Target: Type II toxin-antitoxin system VapC family toxin, from Burkholderiales (the sequence may be one domain of it).

Target sequence: MNKKAAKTAGVLPASSVPASSTPALNVVDSCGWLEYLAGGKNASFFEAALLDTAHLIVPSLCIYEVGKHMIRHSGMAAAEEVLQFMRQGRIVALTDEQLLQAAQTSHAHQLAMADAIIWQTAQILHARLLTQDAGLKDMPAVQYTVKT

Starting binder sequence: MEEFEKLSEKDKKRYREELKELLRELAELYDKFRGEGNEEAAQEAKKAFLEVMVPHYRVSESDEDLKEVRELLREI

Every complex described here was modeled, and every binding outcome was computed from such models; nothing was measured.

The first round carried L to H at position 73, on the binder's helix 4. In the parent sequence, L73 packed against Q84, F85 and Q88 of the target, a patch with one aromatic ring and two polar side chains. The mutation was predicted to weaken binding by a large margin, so L73 was kept. The model gave no dependable placement for H73, so its new contacts are unknown. A likely reason is that histidine is more polar than leucine and gives up greasy contact beside F85.

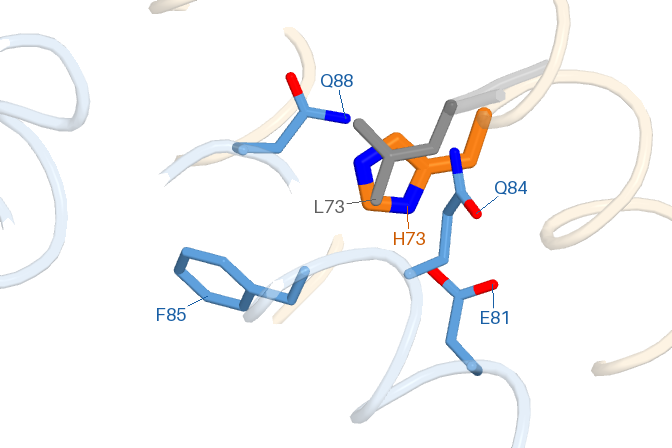
Close-up of L73H, with the old side chain in gray, the new one in orange and target residues E81, Q84, F85 and Q88 in blue. Throughout, dashed lines are the polar contacts of just the one model drawn; some don't hold up in repeat predictions, and the text doesn't count them.

The second round tested R to K at position 58, near the end of helix 3. R58 had rested against the target's A38. Computed binding was essentially unchanged, and arginine stayed in the parent sequence. In the model, the K58 side chain formed a hydrogen bond to the backbone of A38. Both residues are long and positively charged, which probably explains why one could stand in for the other.

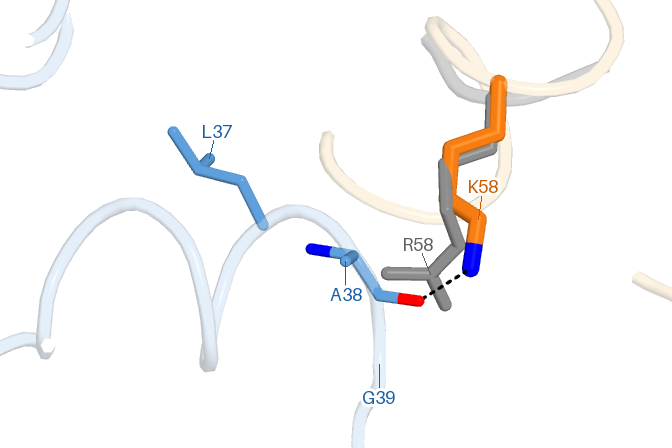
Close-up of R58K, with the old binder laid onto the new pose and target residues L37, A38 and G39 drawn.

The third round returned to position 58 with R to H, again replacing a side chain that lay against A38. This version was less likely to bind, by the model, and the parent sequence did not change. H58 could not be placed with confidence. Compared with the lysine that had been tolerated here, histidine is shorter and is often uncharged, so the loss of reach or of positive charge may be to blame.

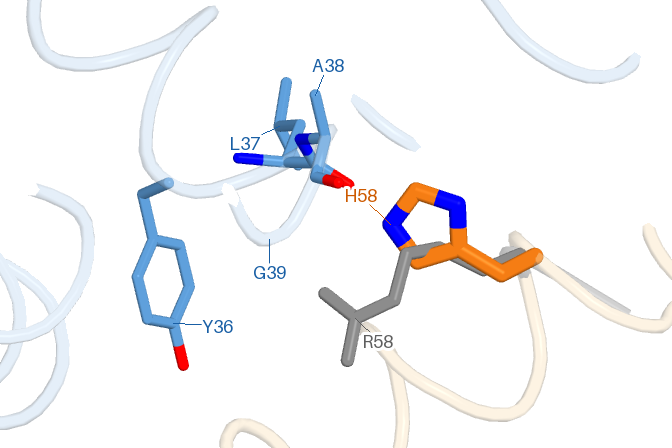
Close-up of R58H, with the variant laid onto the earlier design's pose and target residues Y36, L37, A38 and G39 drawn.

Next came L to Y at position 50, in helix 3. L50 packed against F85 of the target, the same ring that L73 touched from helix 4. The mutation was predicted to impair binding severely, and leucine remained. No reliable position emerged for the tyrosine. Since tyrosine is also aromatic and could in principle suit F85, the problem may be its bulk or its hydroxyl group in a space that had held a leucine.

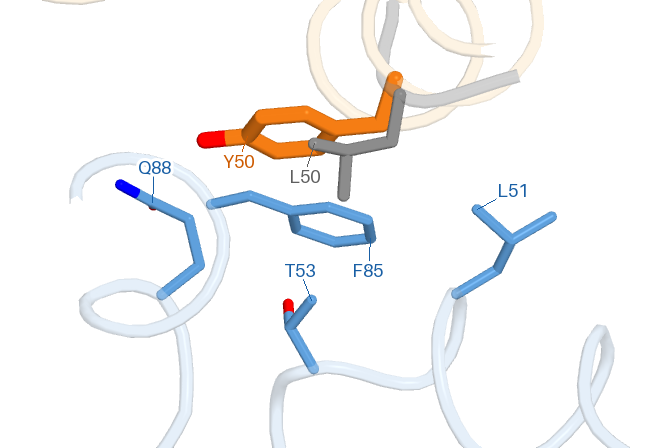
Close-up of L50Y, with target residues L51, T53, F85 and Q88 drawn.

The fifth round put E in place of Y at position 57, in helix 3. Y57 packed against M70 and A78 of the target and made a hydrogen bond to S74. Computed binding went down sharply, and the tyrosine was retained. The glutamate had no trustworthy pose. Replacing an aromatic ring with a negative charge next to a methionine and an alanine would be expected to cost a good deal, because those neighbors offer nothing to offset the charge.

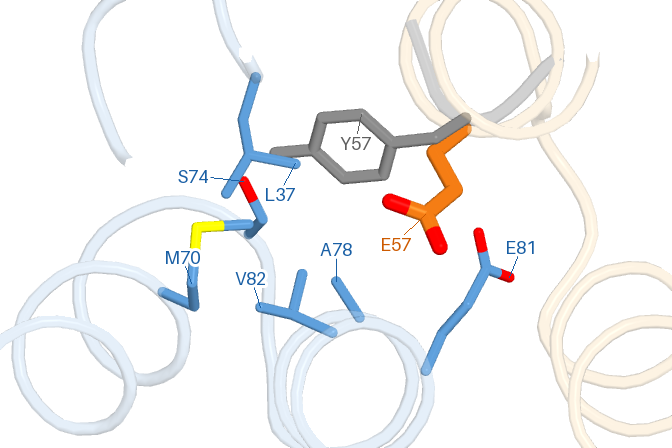
Close-up of Y57E, with the variant laid onto the earlier design's pose and target residues L37, M70, S74, A78, E81 and V82 drawn.

Round six made a subtle change, L to I at position 66 in helix 4. L66 sat on two small target residues, A77 and A78. The variant was predicted to bind more weakly, and leucine was kept. Where I66 would sit was not resolved. The two residues are equally greasy and alike in size, so the difference in the shape of their branching is the most plausible cause.

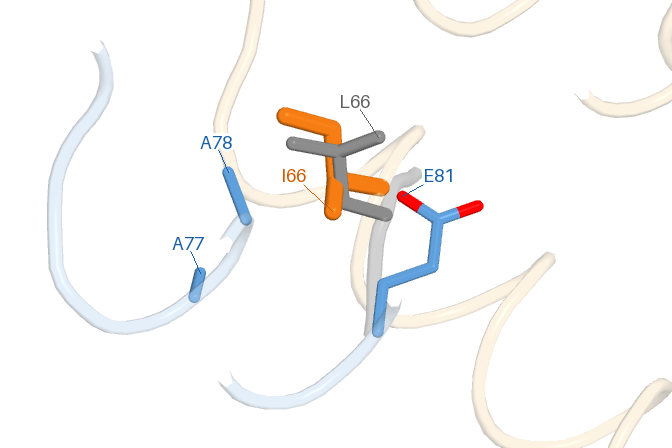
Close-up of L66I, with target residues A77, A78 and E81 drawn.

The seventh round combined two mutations: V to L at position 54 in helix 3, and R to N at position 74 in helix 4. V54 packed against Y36 and L37 of the target. R74 packed against Q84 but also lay near the target's R87, a pairing of like charges. Together the mutations were predicted to weaken binding greatly, and neither was adopted. Neither new side chain was placed confidently. Leucine may be too large at position 54, or asparagine too short at position 74, but this round cannot separate the two.

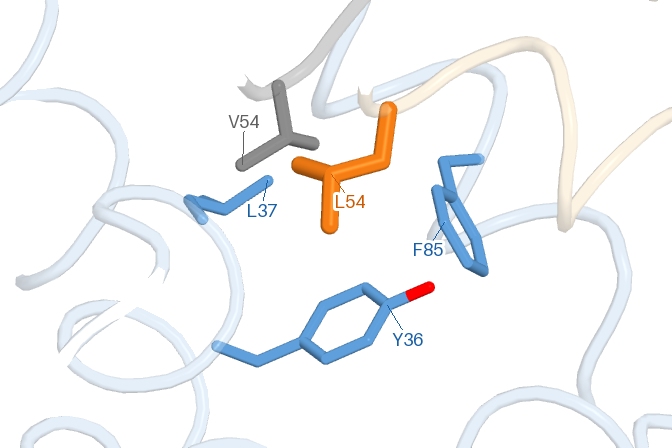
Close-up of V54L, with target residues Y36, L37 and F85 drawn.

Round eight changed V to I at position 69, on helix 4. V69 packed against the target's E81. The variant was predicted to bind more tightly, and I69 became part of the parent sequence. The contacts do not account for this in any simple way, as I69 made only light contact with E81. The close approach of the binder's R74 to the target's R87 also disappeared, and relief from that repulsion may have contributed.

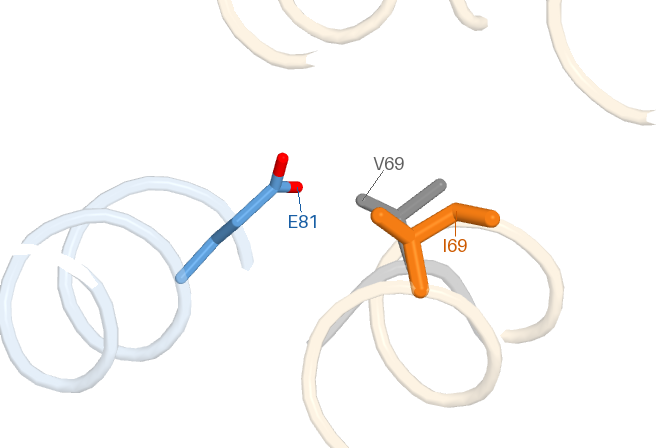
Close-up of V69I, with target residue E81 drawn.

The ninth round, built on the I69 parent, paired Y to Q at position 30 in helix 2 with I to K at position 76, in the loop at the binder's C-terminal end. Y30 had no lasting contact with the target, and I76 only grazed Q88. Computed binding nevertheless fell by a large amount, and both mutations were dropped. Neither new residue had a reliable pose. With so little contact to lose, the interface does not explain the drop; losing a greasy side chain at either site might have disturbed the binder itself.

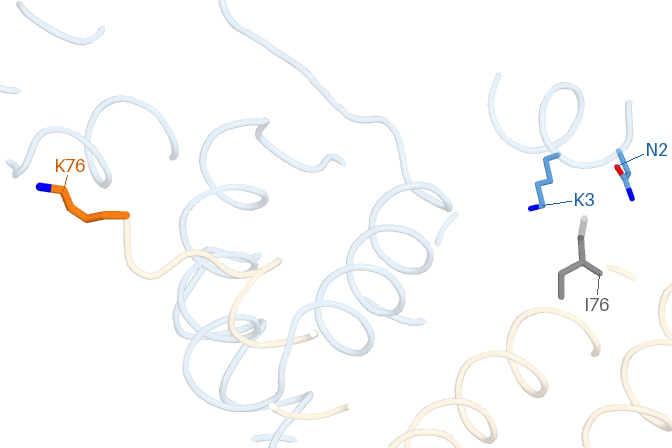
Close-up of I76K, with the variant laid onto the earlier design's pose and target residues N2 and K3 drawn.

In the tenth round, K became S at position 46 in helix 3 and E became R at position 75 in helix 4. K46 packed against the target's Q88 and formed a hydrogen bond with it, while E75 had no steady partner across the interface. The pair was much less likely to bind, by the model, and the parent sequence stood. The new side chains were not positioned with any certainty. Serine is much shorter than lysine and may fail to reach Q88, although a contribution from the charge reversal at position 75 cannot be excluded.

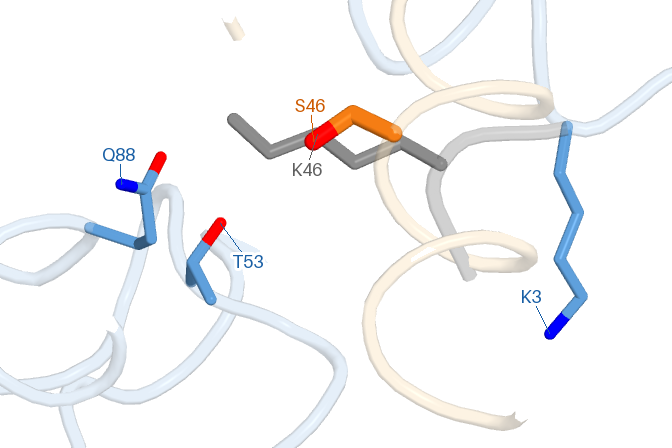
Close-up of K46S, with target residues K3, T53 and Q88 drawn.

Round eleven went back to position 57, this time with Y to F. In the current parent, Y57 packed against L37, M70 and A78 of the target, and its earlier hydrogen bond to S74 was no longer present. The mutation was predicted to strengthen binding by a wide margin, so F57 was carried forward. The new ring packed against M70, A78 and V82, and the neighboring R58 gained a hydrogen bond to the backbone of Y36. The likely reason is that this greasy pocket favors an aromatic ring without a polar hydroxyl group.

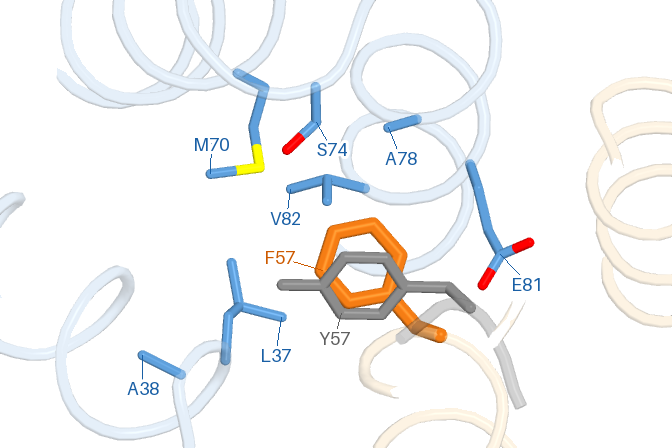
Close-up of Y57F, with target residues L37, A38, M70, S74, A78, E81 and V82 drawn.

The twelfth round joined L to F at position 66 with R to S at position 70, both on helix 4. L66 lay on A77 and A78. R70 packed against E80, E81 and Q84 of the target and formed a salt bridge with E80. Computed binding went up, and both mutations entered the parent sequence. F66 stayed on the same two alanines, while the S70 side chain made a hydrogen bond to the backbone of E81. F57 now also reached L37 and E81, and the binder's K67 packed on A77, though M53, V54 and L73 each gave up a contact. The larger ring may cover the alanines better, but the gain belongs to the pair, not to either mutation alone.

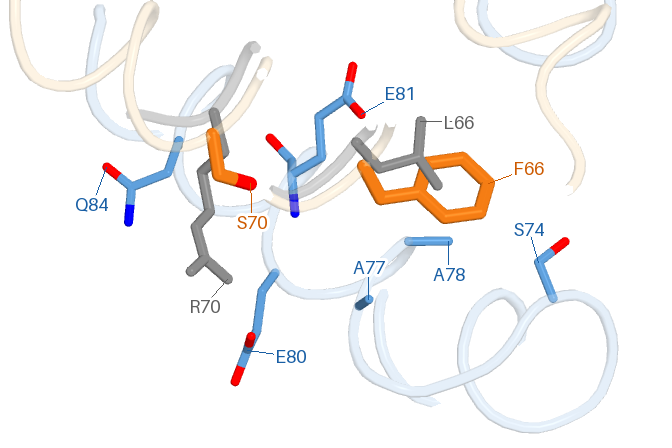
Close-up of R70S and L66F, with target residues S74, A77, A78, E80, E81 and Q84 drawn.

The thirteenth round placed R at position 54 instead of V. In this parent, V54 packed against Y36 and F85 of the target. The variant was predicted to bind far more weakly, and valine was restored. R54 kept its contact with Y36 and formed a salt bridge with the target's E47, and H56 gained a hydrogen bond to E81. Even so, the contact with F85 was gone, and R58 lost its hydrogen bonds to the backbone of Y36 and L37. A large charged group in a small greasy site probably cost more than the new salt bridge returned.

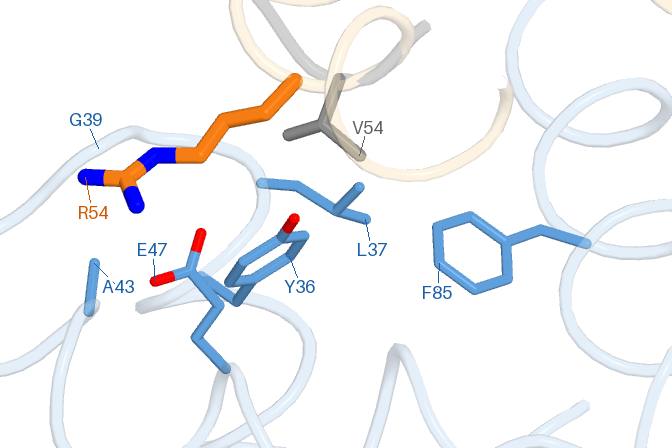
Close-up of V54R, with target residues Y36, L37, G39, A43, E47 and F85 drawn.

Round fourteen tested R to K at position 74, where the arginine packed against the target's Q84. The model predicted about the same binding, and R74 was left in place. K74 packed against Q84 as well. Keeping a long, positively charged side chain seems to be enough to preserve what this position does.

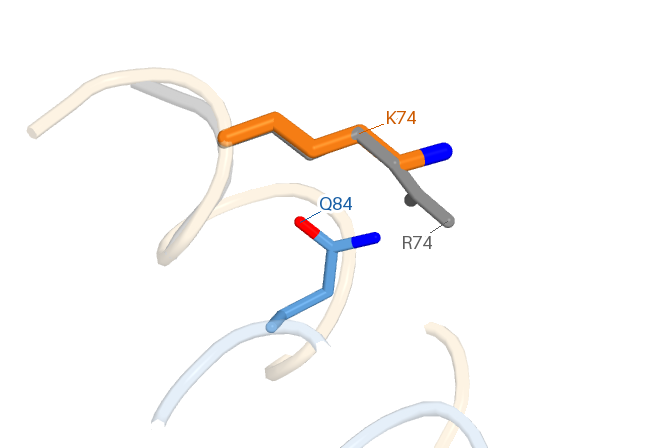
Close-up of R74K, with target residue Q84 drawn.

The fifteenth round replaced S with G at position 60, in the loop between helices 3 and 4. S60 had no steady contact with the target. The mutation was predicted to impair binding, and serine was retained. G60 made no contact either, so the interface offers no explanation. Glycine is more flexible, and a looser link between the two binding helices is one possibility.

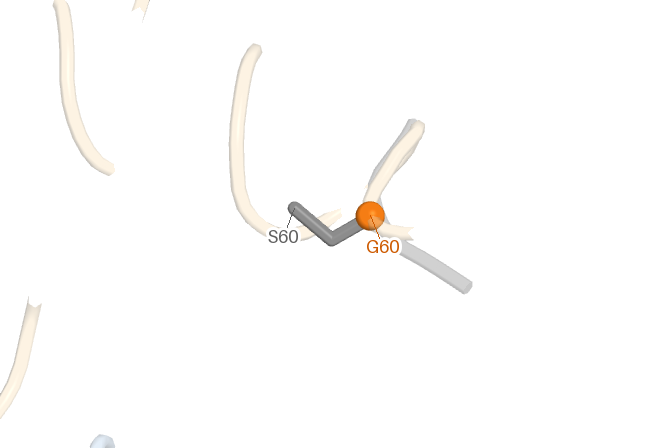
Close-up of S60G, with no target residue close enough to be drawn.

In round sixteen, R became E at position 58 and D became S at position 65, on helix 4. The R58 side chain now made hydrogen bonds to the backbone of Y36 and L37 and packed on A38 and G39, whereas D65 only brushed E81. Computed binding dropped steeply, and neither mutation was kept. E58 made just slight contact with L37, A38 and G39, and S65 had no steady contact. Reversing the charge at position 58 is the more likely cause, given the contacts lost there, but the two mutations were not tested apart.

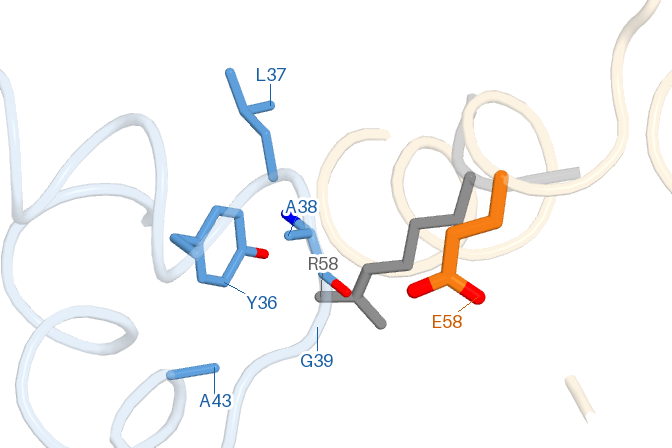
Close-up of R58E, with target residues Y36, L37, A38, G39 and A43 drawn.

The seventeenth round changed A to K at position 27, in helix 2, a residue without steady target contact. Predicted binding barely moved, and alanine stayed. K27 did not engage the target either, which fits a position facing away from the interface.

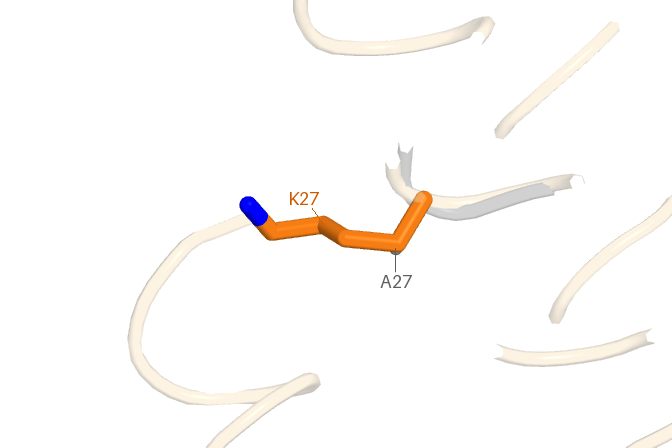
Close-up of A27K, with no target residue close enough to be drawn.

The eighteenth round combined D to P at position 63, in helix 4, with R to K at position 74. D63 packed against A77 of the target and R74 against Q84. The pair was predicted to bind about as well as the parent sequence, which was left unchanged. P63 touched A77 only lightly, while K74 held its place on Q84. The contact made by D63 therefore appears to contribute little.

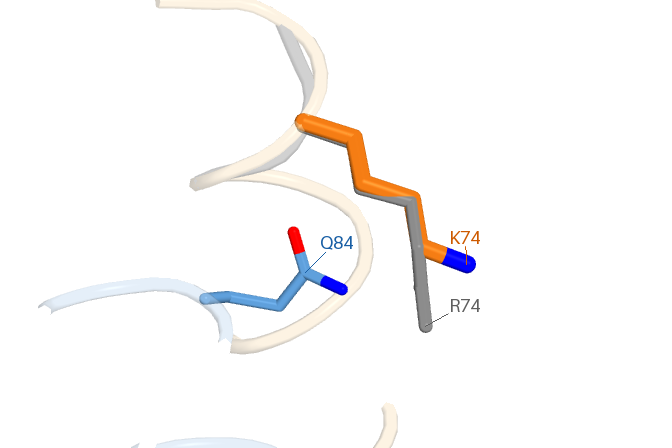
Close-up of R74K, with target residue Q84 drawn.

The best design overall was the parent from round twelve, carrying Y57F, L66F, V69I and R70S. It was predicted to bind far more tightly than the starting sequence.

Final binder sequence: MEEFEKLSEKDKKRYREELKELLRELAELYDKFRGEGNEEAAQEAKKAFLEVMVPHFRVSESDEDFKEISELLREI

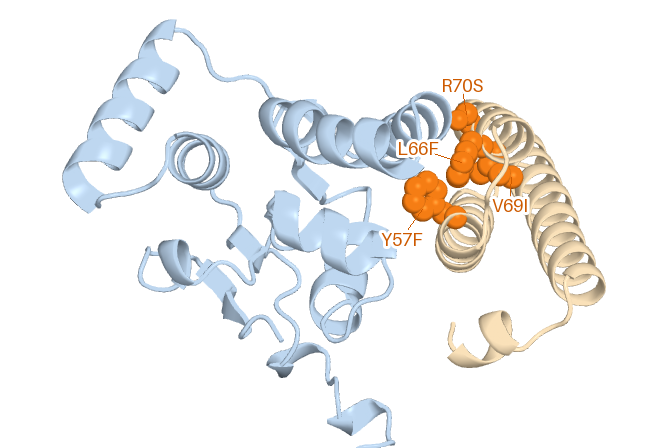
The whole final complex, with the target in pale blue, the binder in pale orange and the side chains that differ from the start shown as orange spheres.

The predictions favor a binder that lays two helices across this target and fills its greasy patches with side chains of the right size. Position 57 matters most clearly: it wants an aromatic ring without a hydroxyl group, set among L37, M70, A78 and V82, and it should not carry a negative charge. Positions 50 and 73 favor leucine near F85; tyrosine at the first and histidine at the second are best avoided. Position 54 suits valine, and arginine there is predicted to be costly even with a salt bridge; leucine is doubtful, having been tested only alongside R74N. Over A77 and A78, position 66 prefers leucine to isoleucine, and phenylalanine looks promising, though it was tested only together with R70S. Isoleucine is favored over valine at position 69, for reasons the contacts leave open.

At the edges, position 58 needs a long, positively charged side chain beside the backbone of Y36, L37 and A38. Histidine is a poor substitute, and glutamate looks worse, though it came with D65S. Arginine and lysine serve equally well at position 74 against Q84. Lysine at position 46 is worth keeping for Q88, although its replacement was never tested alone. Contact is not the whole story, either: serine is favored over glycine at position 60, in a loop that does not steadily touch the target.